# An antibody interface on the GGDEF domain of GdpP

An arginine flanked by two glycines, at the end of a helix, was the landmark of this site. The target was the GGDEF domain of the cyclic-di-AMP phosphodiesterase GdpP from Geobacillus thermodenitrificans, and the binder was an antibody Fv. All structures and binding effects described here were computed, not measured in a laboratory.

Target sequence: ERLVLAIIFLDNYDEITQGMDDQAKSQMNSLVTSVLNRWANDYGIFLKRTSSDRFIAVLNEHILTQLEKSKFSILDEVREQTAKHQAQITLSIGIGAGVSSLPELGTLAQSSLDLALGRGGDQVAIKQG

Starting design: VH: QVQLQESGPGLVKPSETLSLTCTVSGFPVSKANWHWVRQAPGKGLEWLGVILKNKATIYNTPFTSRLTISVDTSKNQFSLKLSSVTAADTAVYYCARQYSSTLDHWGQGTLVTVSS VL: EIVLTQSPDFQSVTPKEKVTITCRASQSVSDYLHWYQQKPDQSPKLLIKHATTLESGIPSRFSGSGSGTDFTLTINSLEAEDAATYYCQQFYDFPLTFGQGTKLEIK

Predicted starting complex, target first:
Amino acid sequence: ERLVLAIIFLDNYDEITQGMDDQAKSQMNSLVTSVLNRWANDYGIFLKRTSSDRFIAVLNEHILTQLEKSKFSILDEVREQTAKHQAQITLSIGIGAGVSSLPELGTLAQSSLDLALGRGGDQVAIKQG
Amino acid sequence: QVQLQESGPGLVKPSETLSLTCTVSGFPVSKANWHWVRQAPGKGLEWLGVILKNKATIYNTPFTSRLTISVDTSKNQFSLKLSSVTAADTAVYYCARQYSSTLDHWGQGTLVTVSS
Amino acid sequence: EIVLTQSPDFQSVTPKEKVTITCRASQSVSDYLHWYQQKPDQSPKLLIKHATTLESGIPSRFSGSGSGTDFTLTINSLEAEDAATYYCQQFYDFPLTFGQGTKLEIK
């Protein structure tokens, strides 16, 4: 099946971590990474953190269908788990699909993320090529 | 109560840069997405661009090379710069706040005329 | 980009009558279609959000319907103060776009 590329953005990372010392930031980063890694492992998704507020995820169209059926519950899971630690973080996800070119997938995923963020965050957007 | 007020020169010479500021009161500029929309005399509304809470910008296609939108959190303002203006850029310019996926508060608008 | 086409461009209407304005999108915008009212020399004012939801403070004579590509703004029992230009606007995809506007005058 064709690859699907997702960019995952932590909507309010800077705001939430403002005023945290380095140890508190490290604990929050570990929590978010742990929740996302468990989710990625459960679905067979390749996940890599690319910056303090971003991850990339590589999956296929079958996995994308599974995520759509679950209504992208990972957004709720991250919100709930981080809220337990007094720091409610929300995710926005931009997904590119439907083409075989990796540069085109990247463009679609970034455009989708811009749309999710532009609509106010805490949501997923998908663009098919 | 959120209020937006545009300010800047009303007359700009062709080829120069149009510069406007929107002053926001009653709401932190860092907590929302902020838009610029313009309206040429007797014409409809044209969306120019937005600056997001995370400082990323999205511009309408014809303006990507000429438009800059920025935020000054210390003054609670956001700004528009439009370079290399022509008479076609003569318009009333509005700033607006985004709430959810709508533009719920607008400034009163300021007319900018591009003329020699 | 998504083109919004309003109909009619202009309408002259008698008070107390029903007015219907349509907006057609060049592709589906789901329910990310909003309506704005602009009175002469004023800034636009949000009337209806997400195709059907009346903004707070807007009189109940205004209503919206539709989804996908075909949308309608209805004013039941027009009042003189409703003389304005009405715009639909989509927030489904960037760039954001407005319809060309419908100017409503009172006979």
């Amino acid at each position: 099946e064709r690859l699907v590329l997702a960019i995952i953005f932590l909507d309010n990372y800077d705001e939430i971590t403002q005023g945290m010392d380095d140890q508190a930031k490290s604990q929050m980063n570990s929590l978010v990474t742990s929740v996302l890694n468990r989710w990625a492992n459960d679905y067979g998704i390749f996940l890599k953190r690319t910056s303090s507020d971003r991850f990339i995820a590589v999956l296929n169209e079958h996995i994308l269908t599974q995520l759509e059926k679950s209504k992208f519950s990972i957004l709720d899971e991250v919100r709930e788990q981080t809220a337990k630690h007094q720091a409610q973080i929300t995710l926005s996800i931009g997904i590119g699909a439907g083409v075989s070119s990796l540069p085109e997938l990247g463009t679609l995923a970034q455009s989708s993320l811009d749309l999710a963020l532009g609509r106010g965050g805490d949501q997923v957007a998908i663009k098919q090529g | 109560q959120v209020q937006l007020q545009e300010s800047g020169p009303g007359l700009v010479k062709p080829s120069e840069t149009l510069s406007l500021t929107c002053t926001v009161s009653g709401f932190p500029v860092s907590k929302a997405n902020w838009h610029w929309v313009r309206q040429a005399p007797g014409k409809g509304l044209e969306w120019l661009g937005v600056i997001l809470k995370n400082k990323a910008t999205i511009y309408n296609t014809p303006f990507t090379s000429r438009l800059t939108i920025s935020v000054d959190t210390s003054k609670n303002q956001f700004s528009l710069k439009l370079s290399s203006v022509t008479a076609a850029d003569t318009a009333v310019y509005y700033c607006a706040r985004q709430y959810s996926s709508t533009l719920d508060h607008w400034g009163q608008g300021t007319l900018v005329t591009v003329s020699s | 980009e998504i083109v919004l086409t309003q109909s009619p461009d202009f309408q002259s209407v008698t008070p107390k009558e029903k007015v219907t304005i349509t907006c057609r999108a060049s592709q589906s915008v789901s329910d990310y279609l909003h309506w704005y009212q602009q009175k002469p020399d004023q800034s636009p004012k949000l009337l209806i959000k997400h195709a059907t939801t009346l903004e707070s403070g807007i009189p109940s004579r205004f209503s919206g319907s539709g989804s996908g590509t075909d949308f309608t703004l209805t004013i039941n029992s027009l009042e003189a103060e409703d003389a304005a230009t009405y715009y639909c606007q989509q927030f489904y995809d960037f760039p954001l776009t407005f319809g060309q506007g419908t100017k409503l005058e009172i006979k």

Numbering runs sequentially along each chain. Binder residues are marked VH or VL, and unmarked residues belong to the target.

In the starting model, VL Y32 and VL F91 lay against that arginine, R119, and the backbone of VL Y92 hydrogen-bonded to it. VH Q98 bonded to the backbone of G118, VL F94 covered L115 and G118, and VH I58 rested on D114. Salt bridges joined VH K31 to E15 and VL D93 to K127. Each variant was made from and compared with the incumbent, the best design so far.

## The CDR3 loops and their neighbors

VH S101Y/VL D93Y came out far behind in the prediction. VH S101 had only grazed R119, while VL D93 had paired with K127. The variant had no reliable pose, so its contacts could not be read. Crowding by either tyrosine or loss of the charge pair could have been responsible.

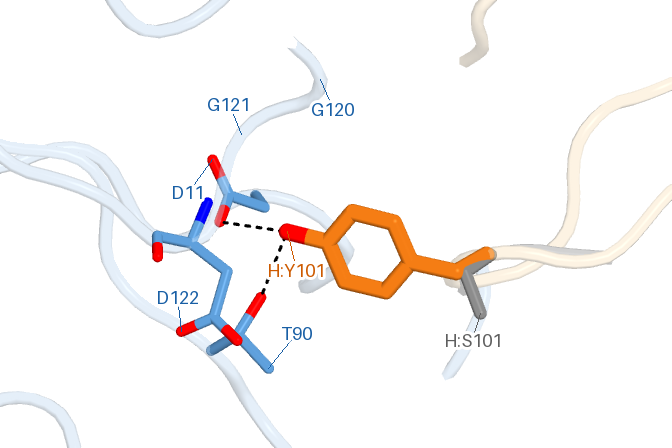
VH S101Y near D11, T90, G120, G121 and D122, with the old binder laid onto the new pose, the old side chain gray, the new one orange and target residues blue. Here and below, any dashes link polar atoms that lie close in one sampled model; a bond that most other predictions lack is treated as absent in the text.

VL Y92E left predicted binding about the same. The glutamate traded a backbone hydrogen bond to R119 for a salt bridge, and hydrogen bonds to G118, R119 and G120 appeared elsewhere. However, VL F91 no longer lay against R119, nor VL F94 against L115. The polar gains may have been offset by poorer packing.

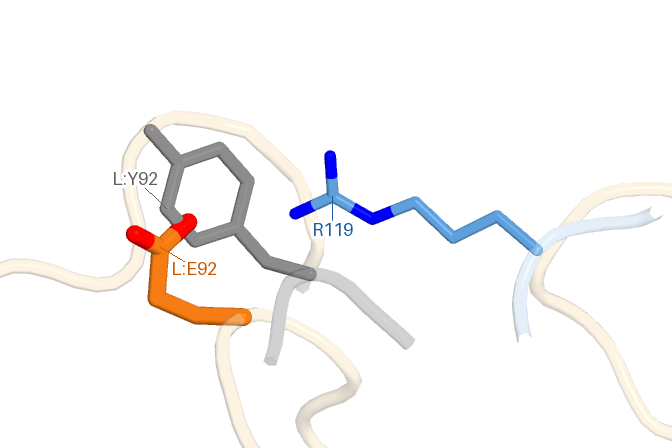
VL Y92E beside R119.

The calculation had no real preference between VH N33L/VH S100D and the incumbent. In CDR-H1, the asparagine had lightly touched L117 and G118, whereas the leucine settled against G118, which lost its contact with VL F91. The aspartate in CDR-H3, like the serine before it, only brushed R119.

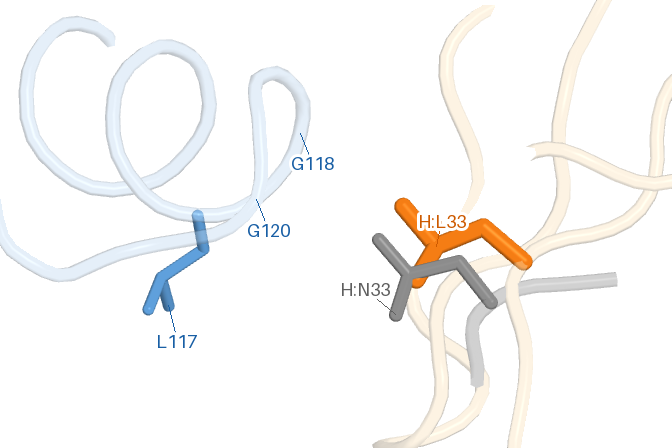
VH N33L with L117, G118 and G120.

VL Y92Q came out level in the prediction. Glutamine kept the hydrogen bond to R119, as one might expect of a bond made by the binder's main chain. New bonds from VH N33 and VH Q98 to the target backbone brought no clear benefit.

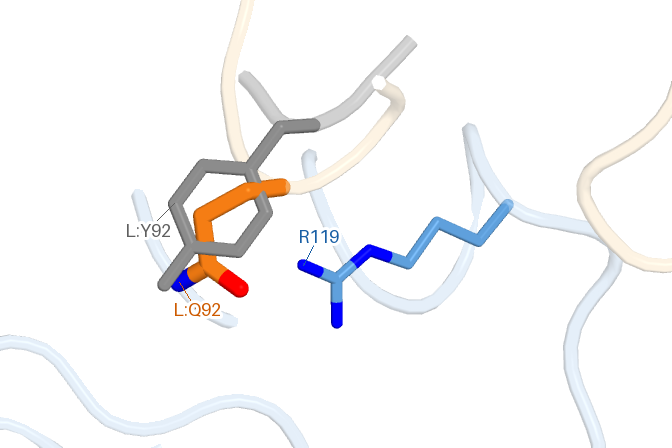
VL Y92Q next to R119.

With VL Y32D/VL Y92N, predicted binding was far weaker, and no dependable pose emerged. Both tyrosines had contacted R119, VL Y32 by packing and VL Y92 through its backbone. Since VL position 92 had tolerated other polar residues, the likelier cause was VL Y32D, though it was never tested alone. An aromatic ring offers arginine a broad face that aspartate cannot supply, despite its complementary charge.

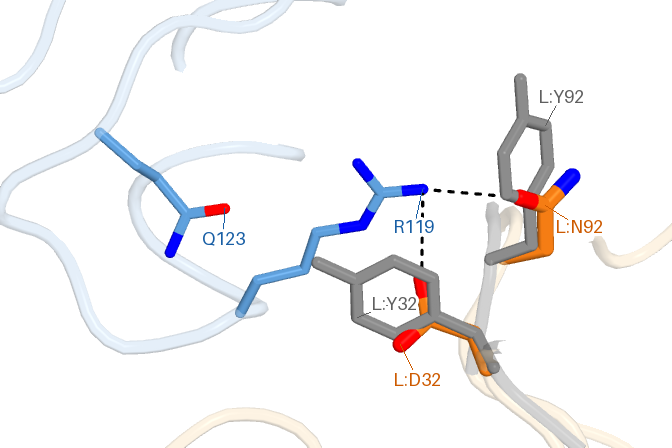
VL Y32D/VL Y92N with R119 and Q123.

## CDR-H3 at the end of the helix

VH S100D on its own was favored by the calculation and replaced the starting design as the incumbent. The aspartate kept a glancing contact with R119 and also brushed G120, too little to explain the gain. Attraction to the arginine over a distance was one possibility. The result also implied that VH N33L had canceled this benefit in the earlier pair.

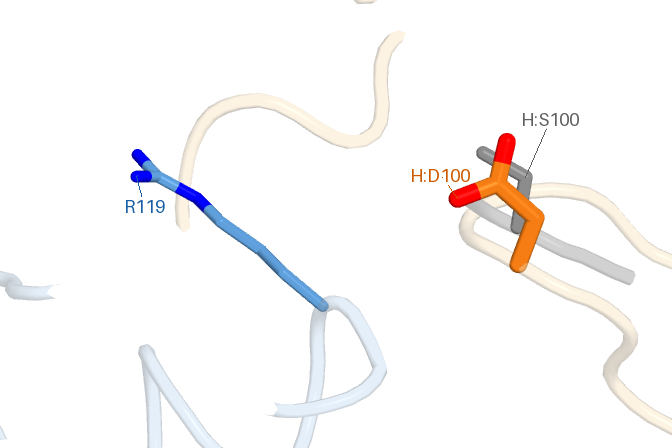
VH S100D near R119.

VH Q98R came out behind the new incumbent in the prediction. Glutamine had bonded to the G118 backbone, while arginine reached the backbones of L117, G118 and R119 and pressed against G118 and R119. Nearby packing shifted, with VL F94 leaving G118. The richer contacts did not account for the loss, but confining a long, positive side chain beside R119 may have cost more than the bonds returned.

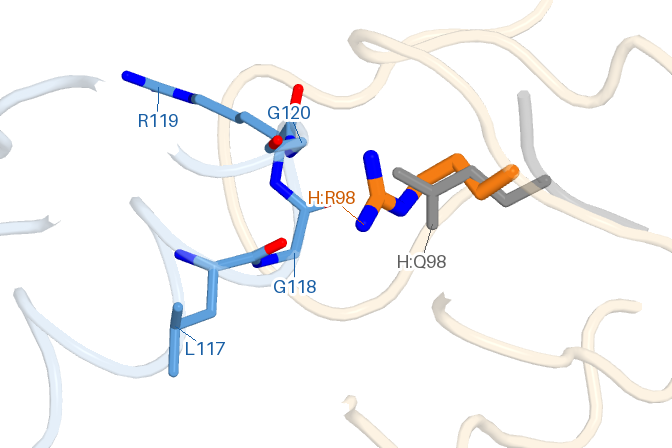
VH Q98R with L117, G118, R119 and G120.

## The charged rim

VH A56K/VL D93L made no appreciable difference to predicted binding. In CDR-H2, where alanine had scarcely reached D114, lysine lay against it and formed a salt bridge. In CDR-L3, leucine gave up the bridge to K127 for nonpolar contact with L115. A gain and a loss may have balanced, and the pair was not kept.

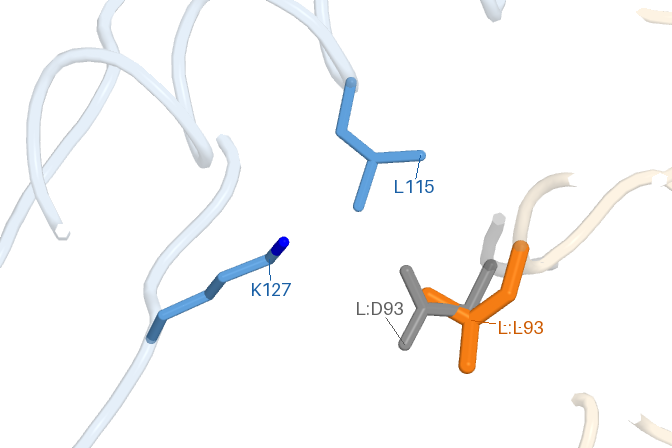
VL D93L with L115 and K127.

VH K31R was neither favored nor disfavored by the calculation. Arginine preserved the lysine's packing and salt bridge with E15 and added a hydrogen bond to Q18, while VL D93 lost its bridge to K127. Either positive residue seemed to suit E15.

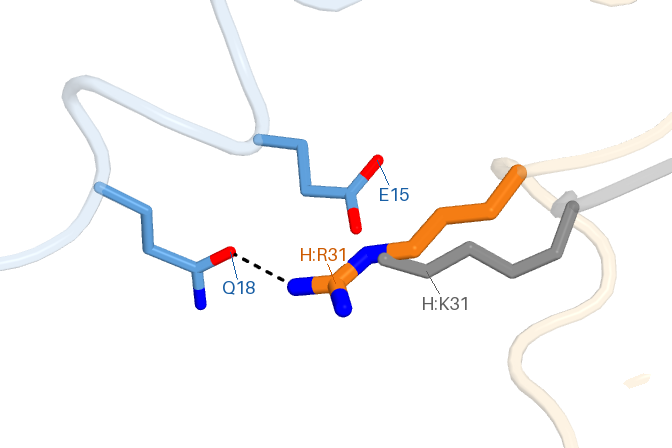
VH K31R with E15 and Q18.

For VH K31R/VH I58L, the prediction was again roughly a tie. Arginine paired with E15, and leucine rested on D114 as isoleucine had. A backbone hydrogen bond appeared between VH D100 and G120, but these conservative mutations did not displace the incumbent.

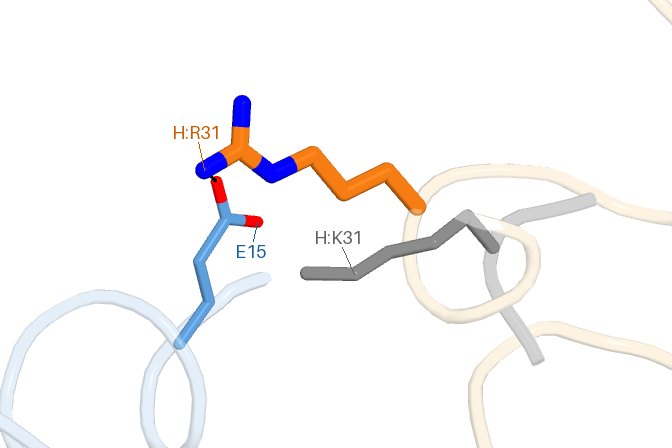
VH K31R beside E15.

## The center of the site and the VL flank

VH Q98T/VL Y92H came out far ahead in the prediction, and both mutations joined VH S100D in the incumbent. Threonine gave up the glutamine's bond to the G118 backbone and instead sat against R119, while histidine kept the main-chain bond to R119. Around them, VL Y32 gained a hydrogen bond to R119, VL F91 reached L115, and VL F94 exchanged G118 for D114.

A shorter residue at VH 98 may have let the arginine seat better, which would also fit the result for VH Q98R. This variant alone, however, could not divide the credit between its mutations.

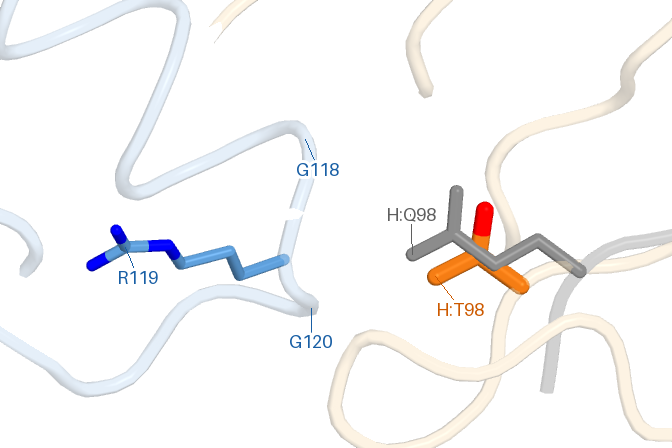
VH Q98T with G118, R119 and G120.

Predicted binding was essentially unchanged by VL E55Q. Neither side chain at this CDR-L2 position made lasting contact with the target. VH K31 lost its packing against E15 and VL F94 its contact with D114, without evident cost.

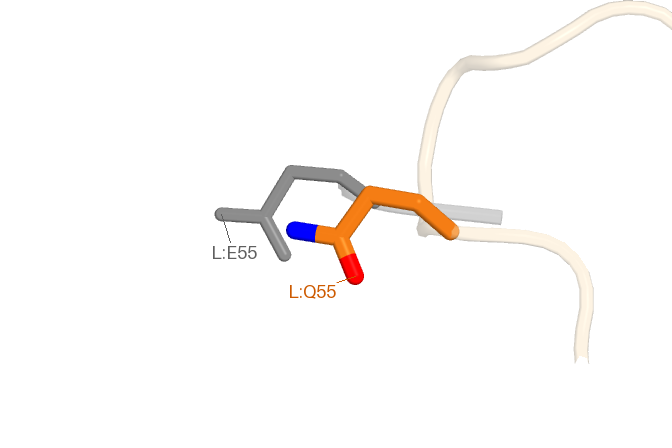
VL E55Q, with no target residue close enough to be drawn.

VL F94L was disfavored by the calculation. Phenylalanine had spanned D114 and L115, whereas leucine reached only L115, and a new backbone bond between VH D100 and R119 did not compensate. Because the previous variant had shed the D114 contact harmlessly, the ring's size and shape probably mattered more than that particular contact.

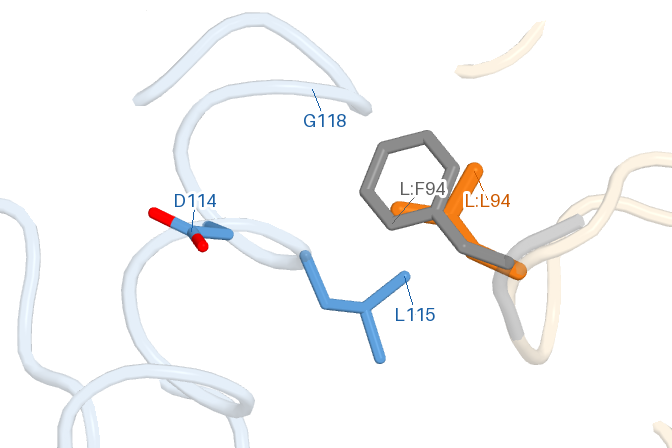
VL F94L with D114, L115 and G118.

## CDR-H2 and CDR-L3 along the helix

With VH A56K alone, predicted binding was stronger, and the variant became the incumbent. Alanine had made no consistent contact in this background. Lysine was long enough to lie against D114 and pair with its carboxylate, which plausibly explained the gain even though VL F94 lost touch with D114. This suggested that VL D93L had masked the benefit earlier, although the backgrounds differed.

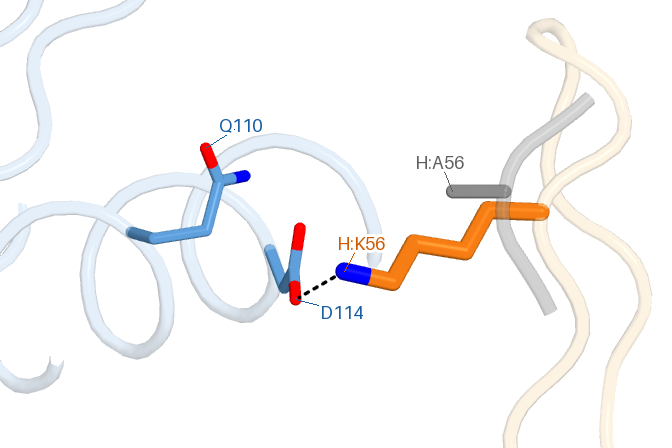
VH A56K with Q110 and D114.

VL H92Y, which restored the starting residue, came out even in the prediction, so histidine stayed. Both residues made the same backbone hydrogen bond to R119. This indifference pointed to VH Q98T as the main source of the large gain from VH Q98T/VL Y92H.

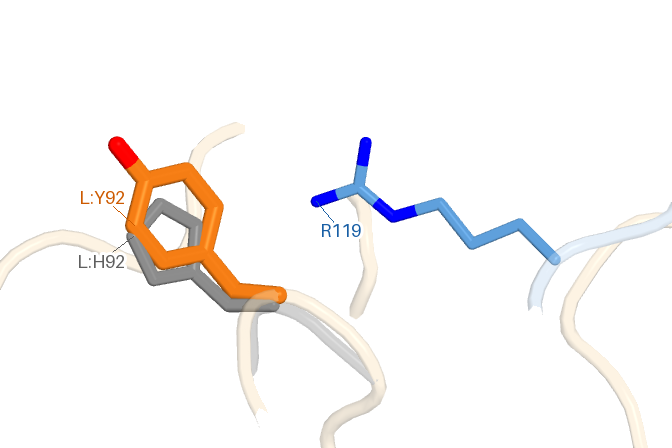
VL H92Y beside R119.

## The whole interface

The best design overall carried VH A56K/VH Q98T/VH S100D/VL Y92H. It came out far ahead of the start in the prediction, and its interface was modeled with confidence.

Final design: VH: QVQLQESGPGLVKPSETLSLTCTVSGFPVSKANWHWVRQAPGKGLEWLGVILKNKKTIYNTPFTSRLTISVDTSKNQFSLKLSSVTAADTAVYYCARTYDSTLDHWGQGTLVTVSS VL: EIVLTQSPDFQSVTPKEKVTITCRASQSVSDYLHWYQQKPDQSPKLLIKHATTLESGIPSRFSGSGSGTDFTLTINSLEAEDAATYYCQQFHDFPLTFGQGTKLEIK

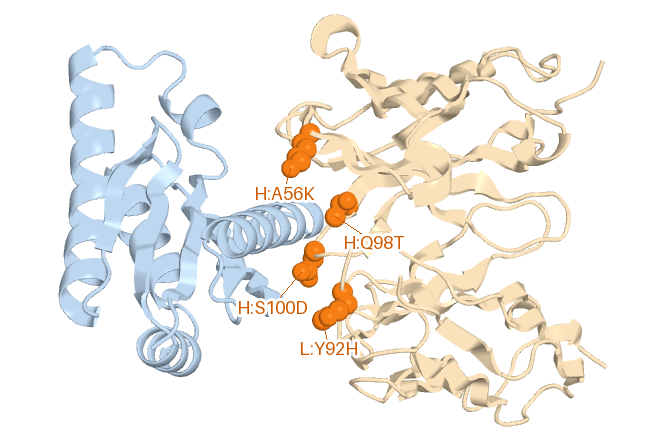
The final complex, with the target pale blue, the binder pale orange and the side chains that differ from the start as orange spheres.

The predictions favored a binder that enclosed R119, with aromatic rings at VL Y32 and VL F91 and small side chains at VH T98 and VH S101. Aspartate was preferred to serine at VH 100, and VH N33 offered an amide to the backbone of L117 and G118. Along the helix, L115 was covered by VL F91 and VL F94. At the rim, the favored design matched charges, with lysine at VH 56 for D114, lysine or arginine at VH 31 for E15, and aspartate at VL 93 for K127, although that last bridge was not clearly essential. VL 92 bonded mainly through its backbone and accepted several side chains.

The calculations argued against arginine at VH 98, leucine at VL 94 and, less directly, leucine at VH 33. They weighed most heavily against VH S101Y/VL D93Y and VL Y32D/VL Y92N. Those mutations were tested only in pairs, but the cautious reading was to avoid adding bulk at VH 101 or removing the ring at VL 32, both beside R119.